Designing a minibinder for a Pedobacter DUF1292 protein

The binder covers a surface of loops, helices and a strand on a DUF1292 domain-containing protein from Pedobacter, where hydrophobic side chains lie among acidic ones. It is an 83-residue minibinder with three helices.

Target sequence: MFLYFLNSRPLPNKKADWMLSIKNRPMESFEIQLLEDHFKIEPLENGLYRILEGENKLGVIYAEADGDQVVWETQDELDYDFVQQIGELITEHNM

Starting binder: DEEKKITRIIERIGKIARRLYQMLKGELSEKELRLLIRILEIQIEILEEIAKRNPKLRKRANFLIGQAERIIKHIEEKIKEMQ

The two are predicted to dock like this:
Amino acid sequence: MFLYFLNSRPLPNKKADWMLSIKNRPMESFEIQLLEDHFKIEPLENGLYRILEGENKLGVIYAEADGDQVVWETQDELDYDFVQQIGELITEHNM
Amino acid sequence: DEEKKITRIIERIGKIARRLYQMLKGELSEKELRLLIRILEIQIEILEEIAKRNPKLRKRANFLIGQAERIIKHIEEKIKEMQ
């Protein structure tokens, strides 16, 4: 079991995965779970996403192309790895 | 080049943490749970060394250490419930 999980496919961060996720992108808010925490994701205009925890608006993130991969960005004060992890979950949701 | 290599290590550790947490939603034996703790402890040791030697990556490493510690606590609670 453990070796199986370590050898499983990486979570989606490739440009192709992201482009597919845009094509199927819902406009309704949805929930994601990162570890034991639950967040609400509000899709906004122009490919932006607002992250909420309960009623607290944590910030807005968006994807940028970086070669054949995608990097998630924010103008807000959020941990870099947190933003990448949420972005990958959003991409997974939209696929 | 060296900073790029270390950055990739951090990115991989973050992805592994999420996968380990997904494994915890399933049924794991006590032996498997203790193995996961050992892996996370090794990851924390790596992240602590990265934070010590790389000021630019310190905040990122500390964030991942916190995630790993939360997962270990969750595993320890599961083991206690099995006893």
């Amino acid at each position: 079991m453990f070796l199986y999980f370590l050898n499983s496919r990486p979570l989606p961060n490739k440009k192709a995965d992201w482009m597919l996720s845009i094509k199927n992108r819902p406009m309704e808010s949805f929930e994601i779970q990162l570890l034991e925490d639950h967040f609400k994701i509000e899709p906004l205009e122009n490919g932006l996403y607002r992250i909420l925890e309960g009623e607290n608006k944590l910030g807005v993130i968006y994807a940028e192309a970086d070669g054949d991969q995608v990097v998630w960005e924010t103008q807000d004060e959020l941990d870099y790895d947190f933003v990448q992890q949420i972005g990958e979950l959003i991409t997974e949701h939209n696929m | 080049d060296e900073e790029k290599k270390i950055t990739r290590i951090i990115e991989r550790i973050g992805k592994i943490a999420r996968r380990l947490y997904q494994m915890l939603k399933g049924e794991l034996s006590e032996k498997e749970l203790r193995l996961l703790i050992r892996i996370l402890e090794i990851q924390i040791e790596i992240l602590e060394e990265i934070a010590k030697r790389n000021p630019k990556l310190r905040k990122r490493a500390n964030f991942l250490i916190g995630q790993a510690e939360r997962i270990i606590k969750h595993i320890e609670e599961k083991i206690k419930e099995m006893q």

All structures here are computed, and the binding outcomes are judged from those models rather than measured. Each mutant is made from and compared with the template, the best design so far. Changes always refer to binder residues.

1. What follows from Leu20Phe and Tyr21Gly in helix 1, with Lys59Tyr in helix 3? Prediction: binding is greatly reduced. In the template, binder Tyr21 rests against target Leu35 and Glu36, binder Lys59 grazes target Asp79, and binder Leu20 has no stable contact. The mutant cannot be placed reliably on the target. Glycine removes the ring and tends to destabilize helices, a plausible cause, though the other changes may contribute.

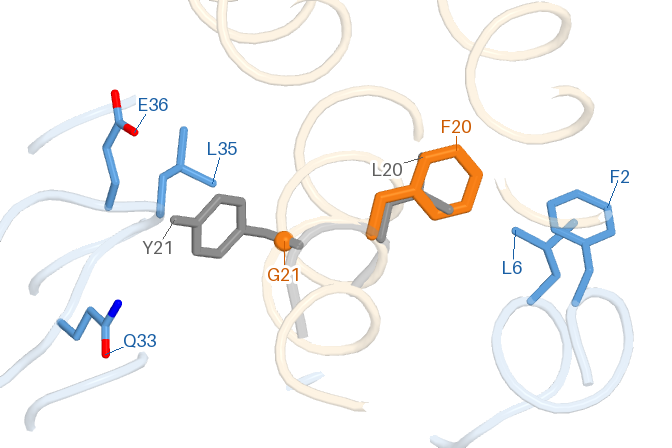
Tyr21Gly and Leu20Phe overlaid on the template's pose, with old side chains gray, new ones orange, and target Phe2, Leu6, Leu35 and Glu36 blue. Each close-up shows one of several predicted models, with close polar atoms joined by dashes; some don't hold up in repeat predictions, and the text doesn't count them.

2. How does Glu11Leu, in helix 1, fare alone? Prediction: it leaves binding sharply reduced. The glutamate has no consistent partner on the target, and the mutant's position is uncertain, so the contacts do not explain the loss.

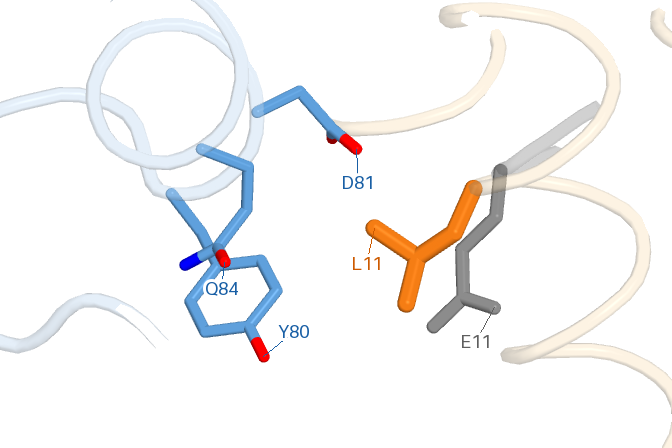
Glu11Leu near target Tyr80, Asp81 and Gln84.

3. What does Arg12Ala do in helix 1? Prediction: binding is improved, and this mutant becomes the template. Neither side chain engages the target consistently. The benefit may be indirect, perhaps from less charge repulsion along a helix rich in arginine and lysine.

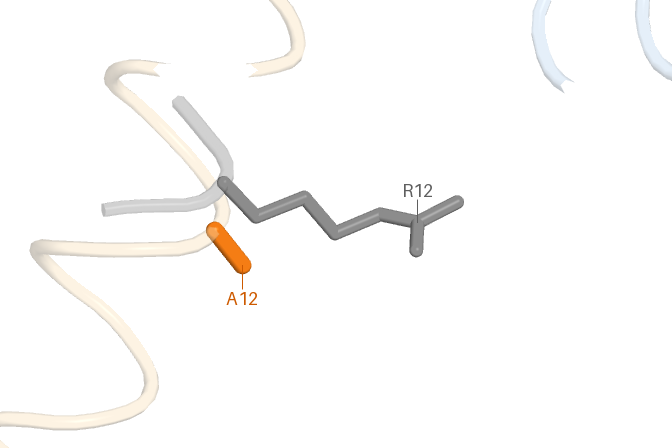
Arg12Ala, with no target residue near enough to draw.

4. What is the effect of Leu20Val in helix 1? Prediction: reduced binding. In the current template, binder Leu20 touches target Leu6, a contact the shorter valine loses. Binder Lys15 also parts from target Leu11, and binder Arg19 loses its hydrogen bond to the backbone of target Arg9, suggesting that this whole stretch sits less snugly.

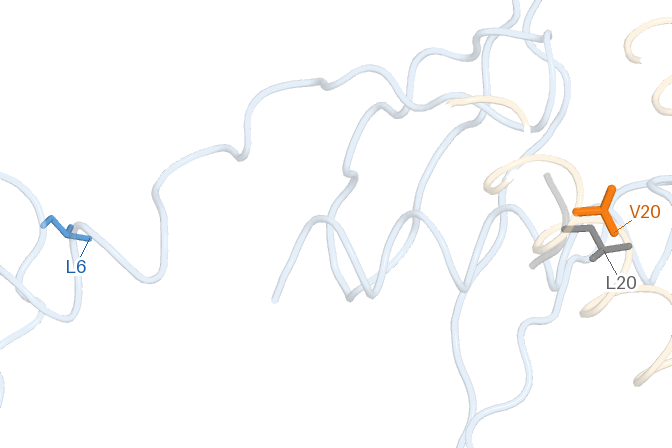
Leu20Val beside target Leu6.

5. Suppose Arg19Glu and Leu20Ile in helix 1 join Arg70Leu in helix 3: what happens? Prediction: binding is strongly reduced. Template Arg19 hydrogen-bonds to the target backbone at Leu6 and Arg9, template Leu20 meets target Leu6, and template Arg70 forms salt bridges with target Glu36 and Asp37. No dependable complex emerges for the mutant. Neither arginine's replacement can supply those polar interactions, which may explain the result.

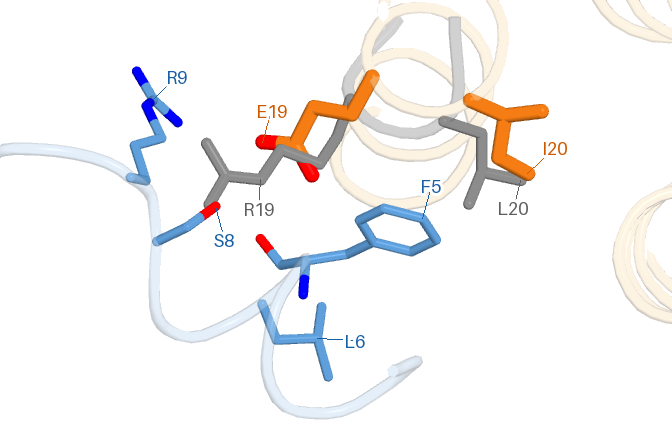
Arg19Glu and Leu20Ile with target Phe5, Leu6, Ser8 and Arg9.

6. How do Glu11Leu and Ala17Ile in helix 1 combine with Leu64Val in helix 3? Prediction: binding is improved, and all three enter the template. Binder Leu11 gains contact with target Gln84, and binder Ile17 reaches target Leu35, while Val64 keeps its predecessor's contact with target Asp81. Added nonpolar packing probably helps, but no single change earns the credit. Glu11Leu was very harmful alone in the starting design, so its effect seems to depend on context.

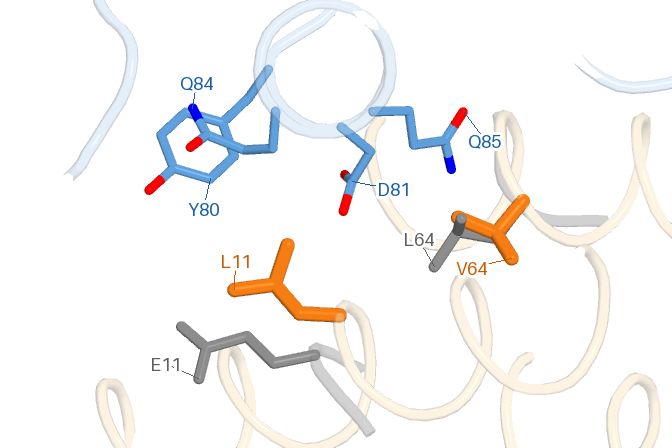
Leu64Val and Glu11Leu with target Tyr80, Asp81, Gln84 and Gln85.

7. What about Ile17Lys in helix 1, Leu28Ile in a loop and Gln67Asn in helix 3? Prediction: greatly reduced binding. Template Ile17 and Gln67 both lie against target Leu35, and the glutamine hydrogen-bonds to target Gln85; the loop leucine has no regular partner. The mutant's placement is unresolved, but lysine would bring charge to a hydrophobic spot, and asparagine may be too short for the hydrogen bond.

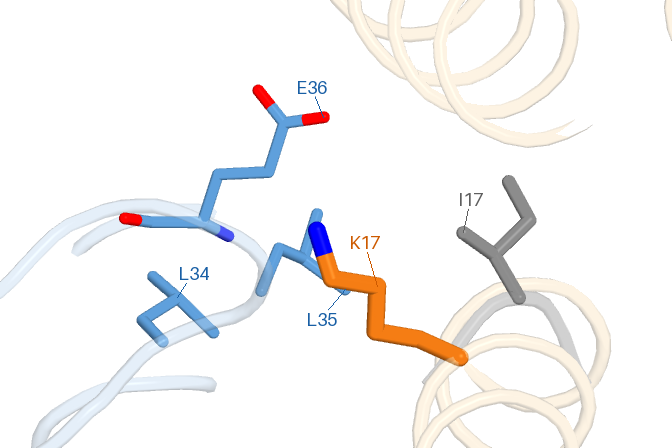
Ile17Lys on the template's pose, near target Leu34, Leu35 and Glu36.

8. What does Tyr21Lys, in helix 1, do by itself? Prediction: binding is severely reduced. The tyrosine covers target Leu35 and Glu36, and with lysine no convincing arrangement is found. Although lysine could pair with the glutamate, a broad ring appears to suit this patch better than a flexible, charged chain.

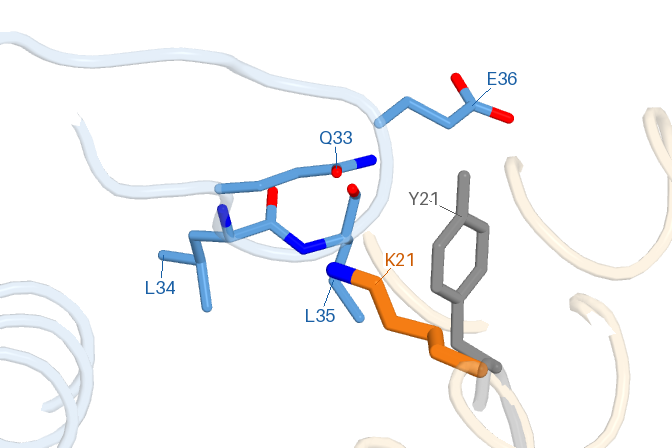
Tyr21Lys on the template's pose, near target Gln33, Leu35 and Glu36.

9. What results from Tyr21Arg in helix 1 with Phe63Leu in helix 3? Prediction: the pair leaves binding much reduced. Both rings go, the tyrosine from target Leu35 and Glu36 and the phenylalanine from target Asp79, Asp81 and Phe82. The modelled complex becomes unreliable, and losing either flat packing surface could be responsible.

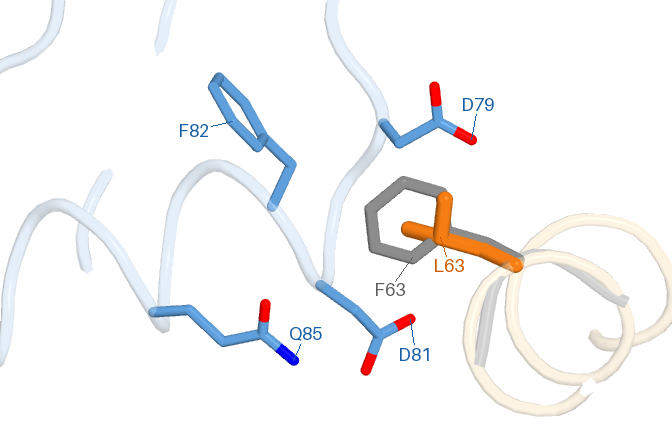
Phe63Leu on the template's pose, near target Asp79, Asp81 and Phe82.

10. How does the binder respond to Arg18Glu in helix 1 and Ile39Val in helix 2? Prediction: its binding is sharply reduced. Template Arg18 lies along target Leu34, Leu35 and Gln85 and forms a salt bridge with target Glu88, while template Ile39 touches target Phe2. The mutant finds no clear position, plausibly because glutamate turns a charge attraction into repulsion, though the smaller valine may also matter.

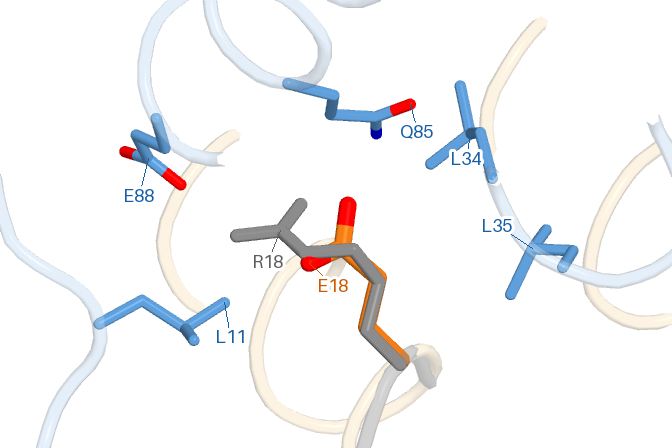
Arg18Glu on the template's pose, near target Leu34, Leu35, Gln85 and Glu88.

11. And Arg18Ala with Arg19Lys, both in helix 1? Prediction: binding is again greatly reduced. The mutant's contacts cannot be trusted, but alanine could not keep the salt bridge to target Glu88, and lysine may not reproduce binder Arg19's hydrogen bond to the backbone of target Arg9. Losing such interactions seems costly even without a charge reversal.

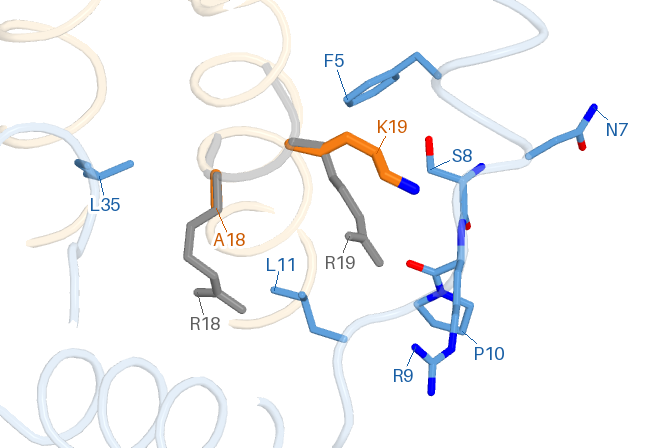
Arg18Ala and Arg19Lys on the template's pose, near target Arg9, Pro10, Leu11 and Leu35.

12. What comes of Gly14Leu in helix 1 with Arg70Lys in helix 3? Prediction: strongly reduced binding. Template Gly14 just brushes target Gln85, and template Arg70 pairs with target Asp37. With no credible model of the mutant complex, two explanations remain open: leucine may crowd the space that glycine leaves, or the shorter lysine may weaken the salt bridge.

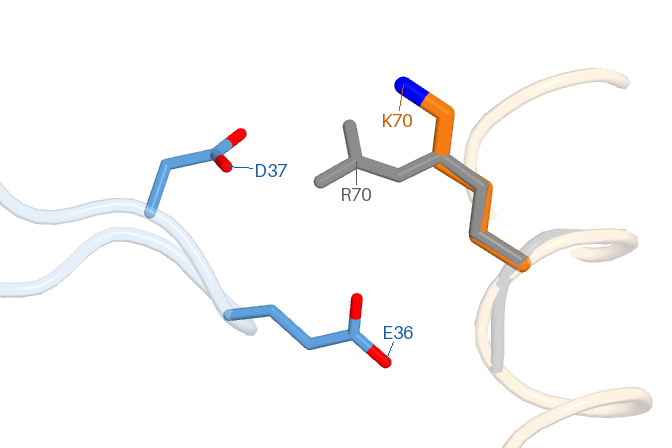
Arg70Lys on the template's pose, near target Glu36 and Asp37.

13. How do Glu32Ile in helix 2 and Phe63Asn in helix 3 fare? Prediction: binding is heavily reduced. Binder Glu32 has no lasting target contact, whereas binder Phe63 sits against target Asp79, Asp81 and Phe82. The mutant's orientation is uncertain, and exchanging that ring for a small amide is the likelier cause.

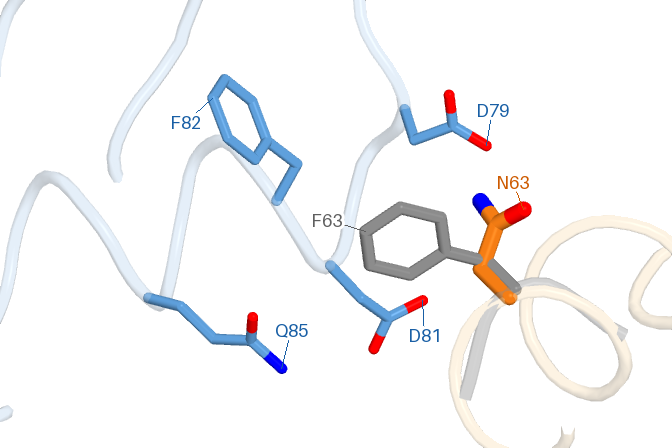
Phe63Asn on the template's pose, near target Asp79, Asp81 and Phe82.

14. What does Leu11Lys do in helix 1? Prediction: this change leaves binding greatly reduced. The binder's leucine leans on target Gln84, and the lysine mutant cannot be positioned with confidence. This template may rely on nonpolar packing there, although earlier templates managed with glutamate.

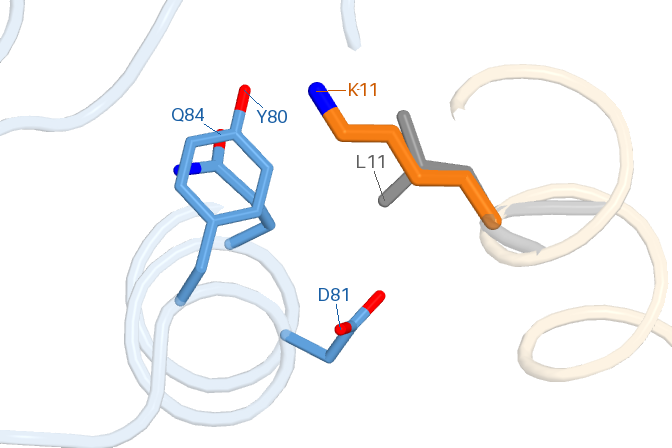
Leu11Lys on the template's pose, near target Tyr80, Asp81 and Gln84.

15. What is the effect of Phe63Lys alone, in helix 3? Prediction: binding is severely reduced. A positive charge might seem suited to target Asp79 and Asp81, yet no well-defined complex results. The ring's packing against those residues and target Phe82 is probably worth more, consistent with the mutants carrying leucine or asparagine here.

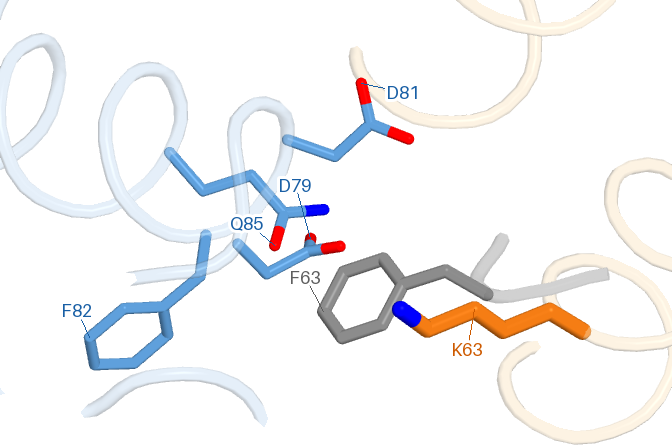
Phe63Lys with target Asp79, Asp81, Phe82 and Gln85.

16. What follows from Tyr21Asn, Glu32Tyr and Gln67Ala, in helices 1, 2 and 3 respectively? Prediction: much reduced binding. Binder position 32 has no regular contact to lose, but the other changes remove side chains that cover target Leu35, along with the hydrogen bond to target Gln85. Either loss might account for the mutant's uncertain placement.

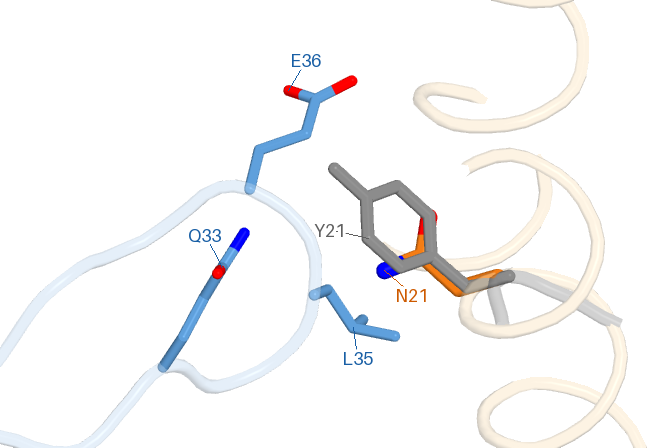
Tyr21Asn on the template's pose, near target Gln33, Leu35 and Glu36.

17. What about Arg8Lys with Lys15Arg, both in helix 1? Prediction: binding is improved, and both are carried forward. Binder Lys15 only skims target Leu11, Asn13 and Glu88, whereas arginine settles against the first two and forms a salt bridge with the third. Its longer reach and broad charged tip probably explain the gain, since binder position 8 has no steady partner before or after, though neither change is tested alone.

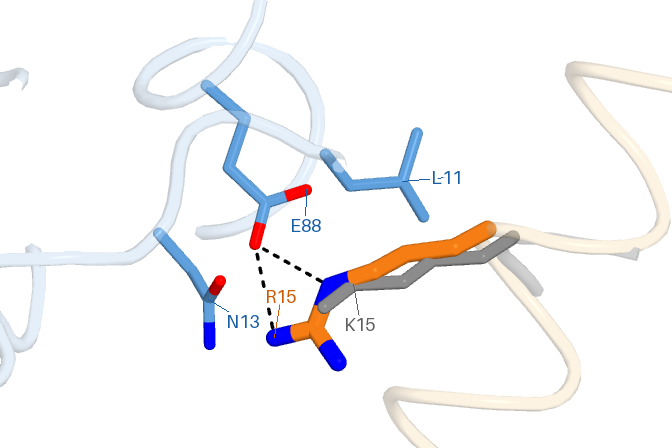
Lys15Arg with target Leu11, Asn13 and Glu88.

18. How do Ile6Val and Thr7Ser in helix 1 combine with Ile71Val in helix 3? Prediction: improved binding makes this the new template. Binder positions 6 and 7 remain without stable contacts, and Val71 touches target Leu35 as isoleucine did. Binder Arg19 even loses its packing against target Arg9, so the contacts leave the gain unexplained.

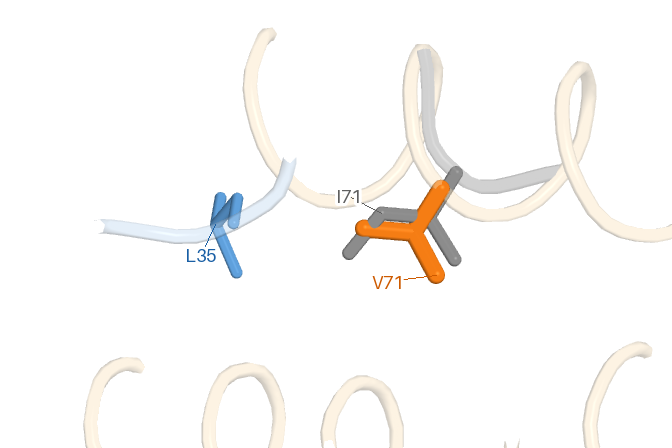
Ile71Val beside target Leu35.

19. What do Lys31Glu and Leu36Ile do in helix 2? Prediction: binding is essentially unchanged, and the template stays. Neither position holds a steady target contact in template or mutant, which may be why even a charge reversal is tolerated.

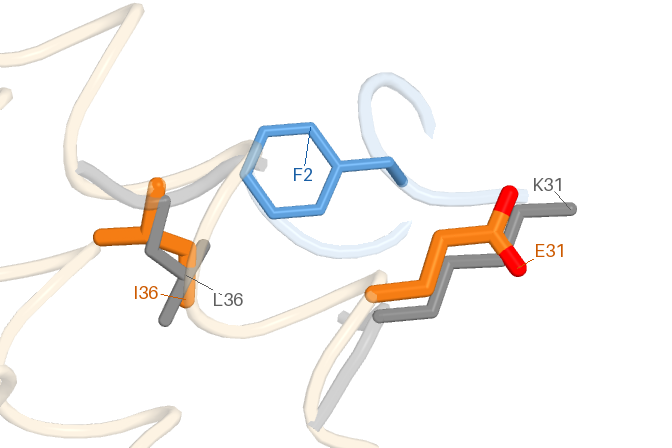
Leu36Ile and Lys31Glu with target Phe2.

The best design is mutant 18, whose predicted binding is greatly improved over the start, with a confidently modelled interface. It carries Ile6Val, Thr7Ser, Arg8Lys, Glu11Leu, Arg12Ala, Lys15Arg, Ala17Ile, Leu64Val and Ile71Val.

Final binder: DEEKKVSKIILAIGRIIRRLYQMLKGELSEKELRLLIRILEIQIEILEEIAKRNPKLRKRANFVIGQAERVIKHIEEKIKEMQ

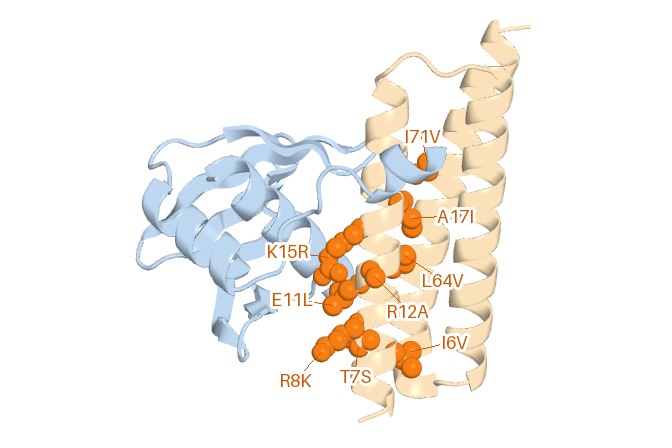
The final complex, with the target pale blue, the binder pale orange and side chains that differ from the start as orange spheres.

Against this target, the predictions favor an interface carried by helices 1 and 3. Single changes most directly support the binder's aromatic Tyr21, over target Leu35 and Glu36, and its Phe63, against target Asp79, Asp81 and Phe82. Binder Ile17, Gln67 and Val71 add packing around target Leu35, with the glutamine also hydrogen-bonding to target Gln85. Leucine at binder position 11 is favored only in the later context. The models place arginines opposite the acids: binder Arg15 and Arg18 at target Glu88, binder Arg70 at target Glu36, and binder Arg60, never varied, at target Asp81.

The predictions argue against replacing packing side chains with lysine merely because acids are nearby, and against shortening binder Leu20 to valine. Less directly, from combined changes, they disfavor removing binder Arg18, Arg19, Gln67 or Arg70, or adding bulk at binder Gly14.